Nanobody mutations against a bacterial DUF2188 domain-containing protein

A phenylalanine on one of the target's strands, with a leucine and methionines nearby, marks the site on this DUF2188 domain-containing protein. All structures here are modelled, and every effect on binding comes from a calculation rather than an experiment.

Target: MVSDAVELFVLRNGDRWTVMSDGIVRGRFDYKIDAEEAAIRMAKGARAKGRPSGVMSPDGGSQMRQVWPN

Starting nanobody: DVQLVESGGGLVQAGGSLRLSCAASGFTVSSAIMYWGRQAPGKGREWVSGIFGSDGITAYASSVKGRFTISRDNAKNTLYLQMNNLKPEDTALYYCVKFGFKDTGYYTSEDDIAYWGQGTQVTVSS

Modelled complex:
């Protein structure tokens, strides 16, 4: 059985942070680190269900960085 | 209404190049969160490259980093994917996706709807 990959994106939204995948919001957080931790939890959950997954997050540059898996 | 129309696919030999276009209507590309995905025969869908809001921050899957470049032309309201050094493993239906969330404001449940194009086929021969 072939499953779609899921990528979690950590995105700044005003003064808060969101986690998005598949084009929809999965969570909202006051701090980037909390968004990253939640996104990693979601990505690990997806892998447990057989979906390839990872987490992308900005680090101040012009490109996002893969923060999990590292 | 949101529409996404991909073009620029085709048959190309390994090592070759293609540029995909995603012509957008119903929203402004310059502030949107968009990405290219692909689906190879017999495989699940995967993301390829994204561009995230008015700041233009980009992301690339490890399998394409250094070979593909995402960009947009705000005057033409079009998203691009420049694909260089193509490999047979890049063979797939390529599609663009608009996230329901916009960079410029607080989102609502209505903004959570993703929009997908129909895709353009890329076939890389060895």
């Amino acid at each position: 059985m072939v499953s779609d990959a899921v990528e979690l994106f950590v995105l700044r939204n005003g003064d808060r942070w969101t986690v998005m995948s598949d084009g929809i919001v999965r969570g909202r957080f006051d701090y980037k680190i909390d968004a990253e931790e939640a996104a990693i939890r979601m990505a690990k959950g997806a892998r447990a269900k057989g979906r390839p997954s990872g987490v992308m997050s900005p680090d101040g540059g012009s490109q996002m960085r893969q923060v999990w898996p590292n | 209404d949101v529409q996404l129309v991909e073009s620029g696919g085709g048959l190309v030999q390994a090592g070759g190049s293609l540029r995909l276009s995603c012509a957008a209507s119903g929203f402004t590309v310059s502030s949107a969160i968009m990405y290219w995905g692909r689906q190879a025969p017999g495989k699940g869908r995967e993301w390829v490259s994204g561009i995230f809001g008015s700041d233009g921050i980009t992301a690339y899957a490890s399998s394409v980093k250094g070979r593909f470049t995402i960009s947009r032309d705000n005057a033409k309201n079009t998203l691009y994917l420049q694909m260089n050094n193509l490999k047979p493993e890049d063979t797939a239906l390529y599609y663009c996706v608009k996230f329901g969330f916009k960079d410029t404001g607080y989102y609502t449940s209505e903004d959570d709807i993703a929009y997908w194009g129909q895709g353009t086929q890329v076939t890389v021969s060895s």

Numbering runs sequentially along each chain, with no antibody scheme. Mutations are always in the binder, and each variant is compared with the parent sequence, the best design up to that point.

1. Should Gly105Ser with Ile113Pro go into affinity maturation? Prediction: yes, the pair seems to boost binding and is kept. Neither new CDR3 residue holds a steady contact, so the effect may come through loop shape. Binder Asp111 gains a salt bridge to target Arg28 as binder Tyr107 leaves it, and binder Phe101 and Trp116 reach target Thr18 and Asp22, respectively.

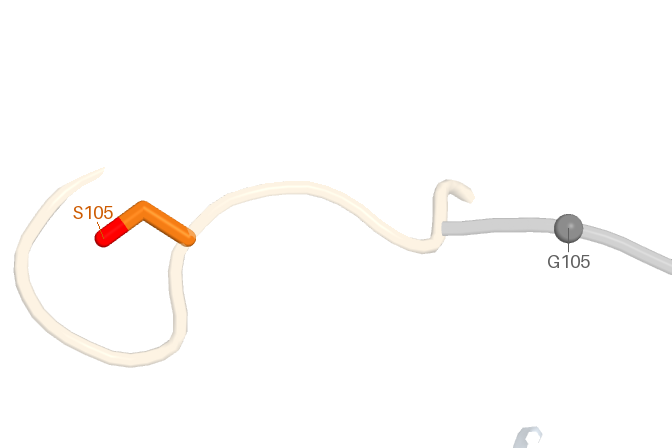
Gly105Ser, with no target residue near enough to draw; close-ups show old side chains in gray, new ones in orange and target residues in blue. The close-ups each come from a single predicted structure, whose polar contacts are dashed; the description keeps to bonds found in a majority of the models.

2. Does Asp103Gly help or harm? Prediction: it harms binding and is dropped. Either CDR3 residue only grazes target Asn13, but other binder residues lose target Leu11, Thr18 and Asp22. Glycine's flexibility may unsettle the loop.

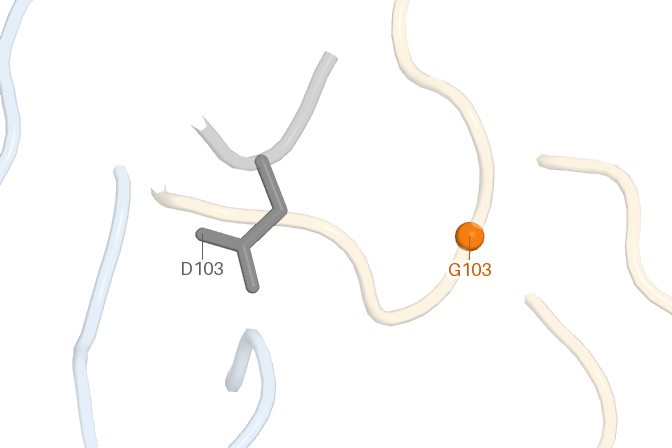
Asp103Gly, with no target residue near enough to draw.

3. Phe99Val, Asp103Asn and Thr104Gly: gain, loss or wash? Prediction: a large loss, so the parent stays. Valine in CDR3 keeps target Met20 and Gly23 but no longer reaches Phe9 or Leu11; the other two new residues make no lasting contact. The binder shifts, and its Trp47 loses a hydrogen bond to target Glu7. No single mutation can be blamed.

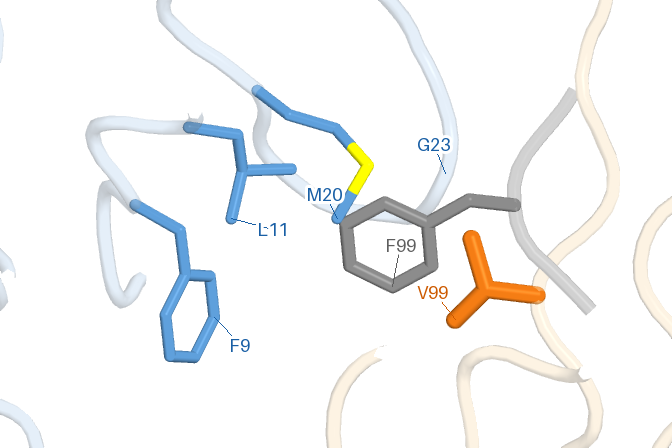
Phe99Val with target Phe9, Leu11, Met20 and Gly23.

4. Tighter or looser after Phe52Ala, Ala59His and Asp111Tyr? Prediction: much looser, and the set is discarded. The model cannot place this binder reliably. In the parent, CDR2's Phe52 covers target Phe9, Leu11 and Met64, Ala59 meets target Met64, and Asp111 pairs with target Arg28. Lost hydrophobic cover, crowding and the missing charge could each contribute.

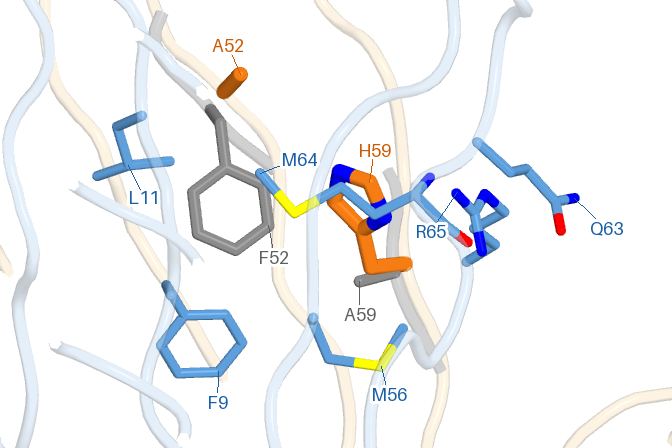
Ala59His and Phe52Ala on the parent's pose, with target Phe9, Leu11, Met56, Gln63, Met64 and Arg65.

5. Are Ile33Thr, Tyr35Arg and Phe99Trp worth carrying forward? Prediction: no, they seem to undermine binding. In CDR1, arginine forms a salt bridge with target Asp22, but threonine gives up target Leu11. Tryptophan also loses Leu11 while reaching Asp22, and binder Phe101 leaves target Asn13 and Thr18. The new charge pair apparently cannot repay the lost packing.

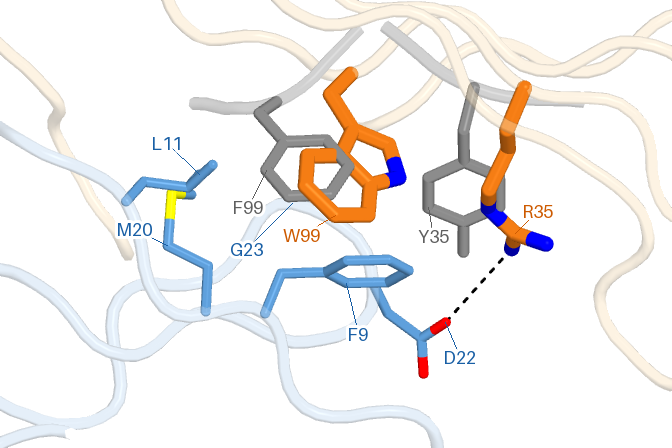
Phe99Trp and Tyr35Arg with target Phe9, Leu11, Met20, Asp22 and Gly23.

6. Plainly, do Phe52Tyr and Phe101Met help or harm? Prediction: they harm binding badly and are dropped. No dependable complex emerges. Tyrosine adds a hydroxyl beside the target's hydrophobic Phe9, Leu11 and Met64, while methionine removes a ring lying across target Asn13, Thr18, Met20 and Val25. Either could be responsible.

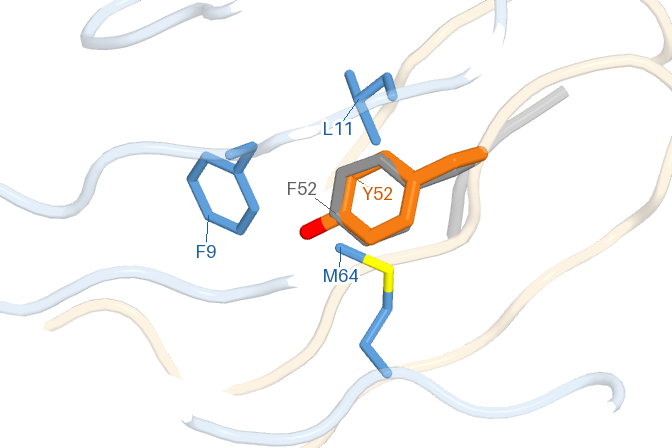
Phe52Tyr with target Phe9, Leu11 and Met64.

7. A quick check on Tyr35His: gain, loss or wash? Prediction: a large loss, so tyrosine stays. The binder's placement becomes uncertain, although Tyr35 only brushes target Asp22 and Gly23 in the parent. Those contacts do not explain the result; the larger ring may support the binder's own loops.

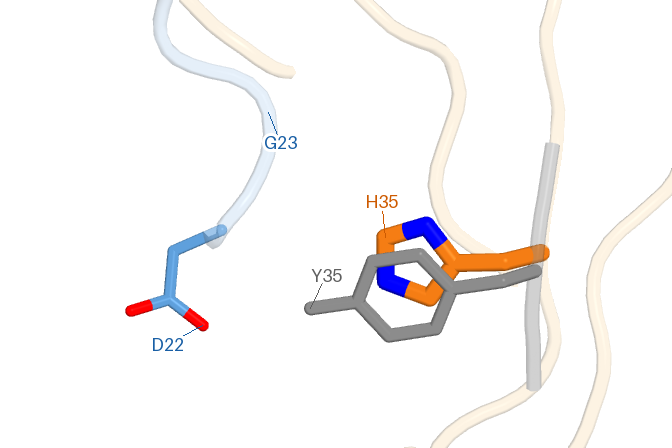
Tyr35His with target Asp22 and Gly23.

8. Is binding tighter or looser with Val97Thr and Phe99Leu? Prediction: far looser, and neither is kept. The model finds no convincing arrangement. The parent's Val97, in CDR3, only skims target Gly23, whereas its Phe99 spans target Phe9, Leu11, Met20 and Gly23. Leucine may fit poorly there, or polar threonine may disturb the loop's base.

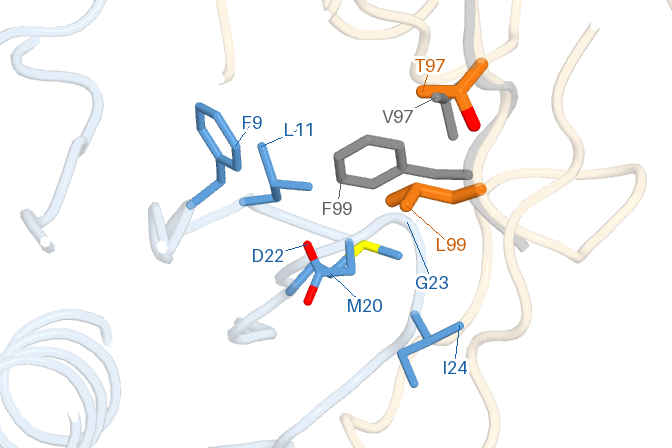
Phe99Leu and Val97Thr on the parent's pose, with target Phe9, Leu11, Met20, Asp22, Gly23 and Ile24.

9. Should Phe101Trp go into affinity maturation? Prediction: yes, it seems to strengthen binding and joins the parent sequence. The larger ring keeps target Asn13 and Met20 and trades Thr18 and Val25 for Leu11 and Arg12. Binder Tyr35 now meets target Phe9, though binder Phe99 and Trp116 lose target Leu11 and Asp22, respectively. A broad aromatic face plausibly suits these strands.

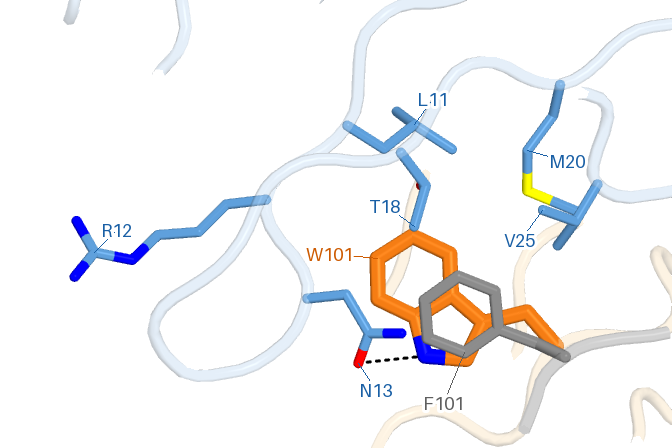
Phe101Trp with target Leu11, Arg12, Asn13, Thr18, Met20 and Val25.

10. Do Thr58Ser, Trp101Asp and Tyr107His help or harm? Prediction: they harm binding severely and are dropped. The complex can no longer be modelled with confidence. In the parent, Thr58 bonds to the backbone of target Ser62 and Met64, and Tyr107 has no stable contact. The likeliest cause is replacing the ring over target Leu11 and Met20 with a small, charged aspartate.

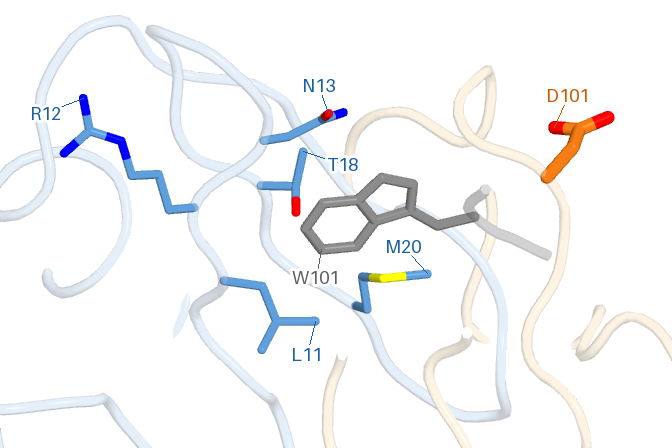
Trp101Asp on the parent's pose, with target Leu11, Arg12, Asn13, Thr18 and Met20.

11. Tyr35Arg, Ser105Lys and Ala114Arg: gain, loss or wash? Prediction: a heavy loss, leaving the parent unchanged. No trustworthy placement is found. The parent's Tyr35 rests against target Phe9 and its Ala114 against target Gly23, while Ser105 has no steady partner. Long, positive side chains may be hard to accommodate at those two contacts.

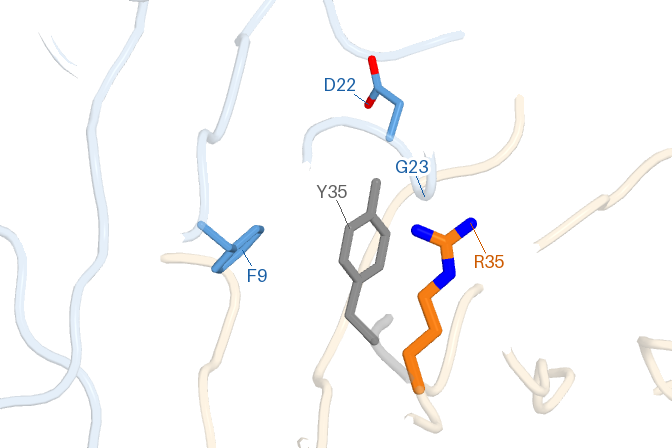
Tyr35Arg with target Phe9, Asp22 and Gly23.

12. Tighter or looser after Ile33Tyr, Val97Leu and Tyr107Glu? Prediction: tighter, and all three are kept. Tyrosine retains target Leu11 and adds a hydrogen bond, which isoleucine's side chain cannot make, to the backbone of target Arg12. The longer leucine reaches target Asp22, and glutamate just brushes target Arg28. Binder Ile57 and Thr58 also engage target Ser62 more fully. The credit cannot be divided.

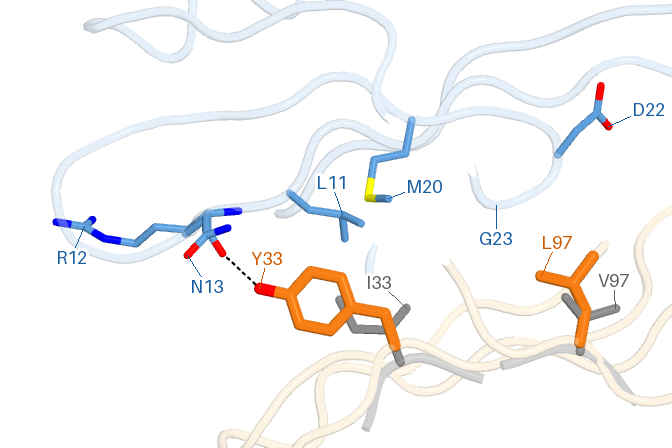
Ile33Tyr and Val97Leu with target Leu11, Arg12, Asn13, Met20, Asp22 and Gly23.

13. Are Ile57Thr, Thr58Leu and Gly100Leu worth carrying forward? Prediction: no, they seem to undermine binding greatly. Backbone pairing survives at positions 58 and 100. In CDR2, however, residue 57 exchanges target Ser62 and Gln63 for Met64, and Leu58 meets Gln63 but lacks the hydroxyl that bonded to Ser62. These changes seem modest for so large a drop; leucine replacing glycine might also strain CDR3.

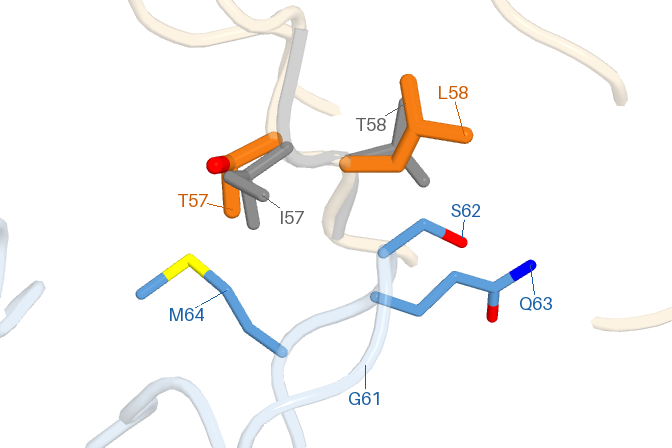
Thr58Leu and Ile57Thr with target Gly61, Ser62, Gln63 and Met64.

14. Does Asp103Gly help or harm on the present parent? Prediction: neither, really, and it is not adopted. Aspartate has no persistent contact here, and glycine only grazes target Asn13. The contacts lost in variant 2 suggest a dependence on the surrounding sequence, since none is lost this time.

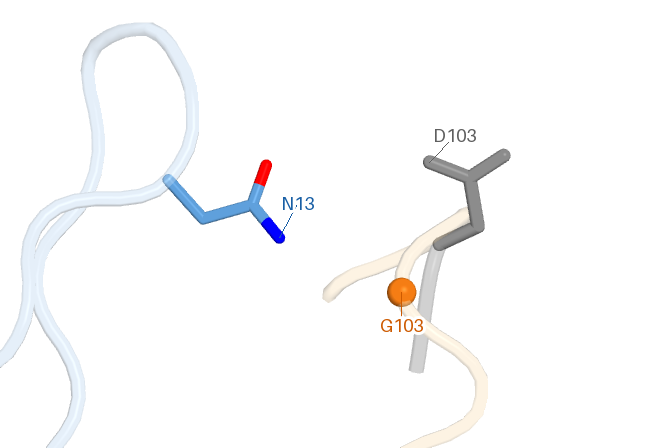
Asp103Gly with target Asn13.

15. Phe99Ser, Ser109Glu and Pro113Leu: gain, loss or wash? Prediction: a gain, and this becomes the parent. Serine gives up target Phe9 and Leu11 but keeps Met20 and hydrogen-bonds to the backbone of Gly23, as binder Gly100 loses its bond there. Binder Tyr35 reaches target Met20, perhaps using the freed space, and binder Ile57 trades target Ser62 for Pro58 and Met64. Leucine skims target Gly23 and Ile24; glutamate has no steady partner. In this combination, position 99 needs no ring.

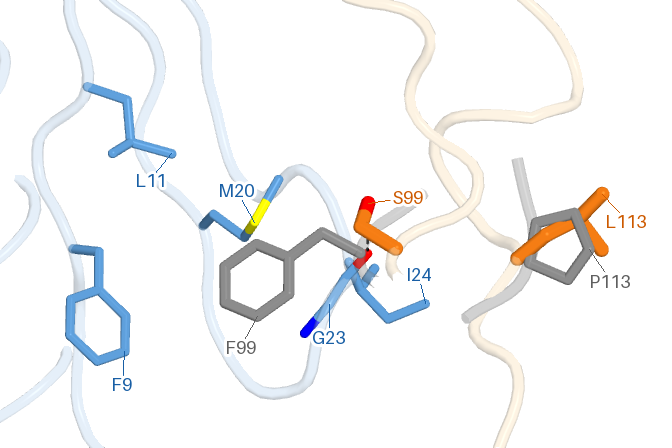
Phe99Ser and Pro113Leu with target Phe9, Leu11, Met20, Gly23 and Ile24.

16. Tighter or looser after Leu97Val, Tyr106Phe and Leu113Tyr? Prediction: about the same, so the parent stays. Valine loses target Asp22, residue 106 loses a backbone hydrogen bond to target Arg28, and residue 113 still only skims target Gly23 and Ile24. Binder Tyr35 moves from target Phe9 and Met20 to Asp22. The contacts do not explain why these losses cost so little.

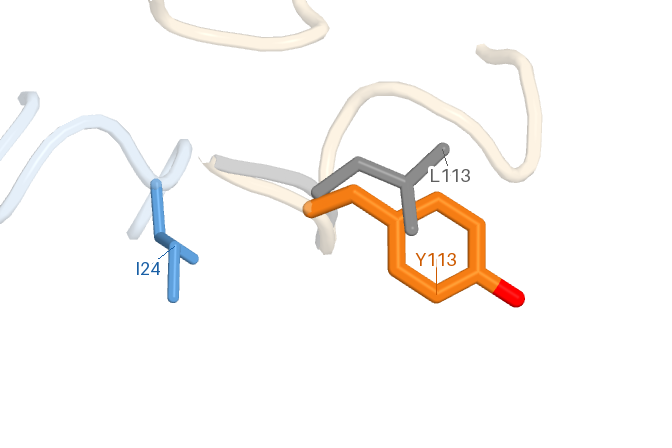
Leu113Tyr with target Ile24.

Variant 15 is the best design overall, with a confidently modelled interface and predicted binding far better than the start's. It carries Ile33Tyr, Val97Leu, Phe99Ser, Phe101Trp, Gly105Ser, Tyr107Glu, Ser109Glu and Ile113Leu.

Final nanobody: DVQLVESGGGLVQAGGSLRLSCAASGFTVSSAYMYWGRQAPGKGREWVSGIFGSDGITAYASSVKGRFTISRDNAKNTLYLQMNNLKPEDTALYYCLKSGWKDTSYETEEDDLAYWGQGTQVTVSS

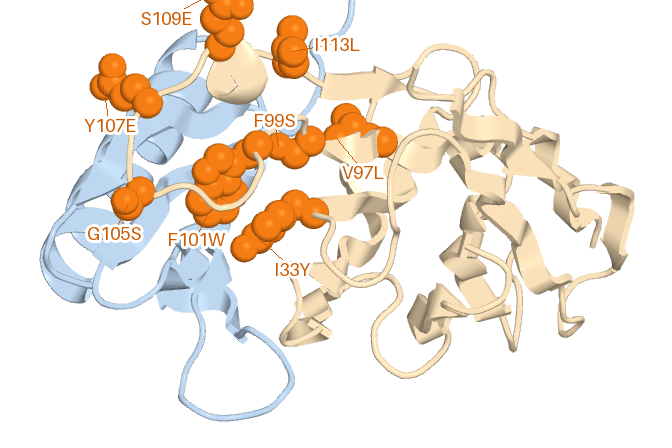
The final complex, with the target pale blue, the binder pale orange and side chains that differ from the start as orange spheres.

For this target, the predictions favor aromatic cover over Phe9, Leu11, Met20 and Met64, supplied by binder Tyr33, Tyr35, Phe52 and Trp101. Single mutations support tryptophan over phenylalanine at 101 and tyrosine over histidine at 35; the other preferences are less certain.

Around that center, they favor hydrophobic Ile57 and hydroxyl-bearing Thr58 along the target's Ser62 to Met64 loop, small Ser99 and Ala114 beside target Gly23, and acidic Asp111 opposite target Arg28. Framework Arg45 and Trp47, never varied, hold target Asp4 and Glu7, respectively.

The changes to avoid, mostly seen only in combinations, are replacing Tyr35 or Phe52, removing the ring at 101, and putting a long, positive side chain at 114. Position 99 calls for care: valine, leucine and tryptophan all appear in variants predicted to bind less well, and serine is favored only as tested, alongside two other mutations.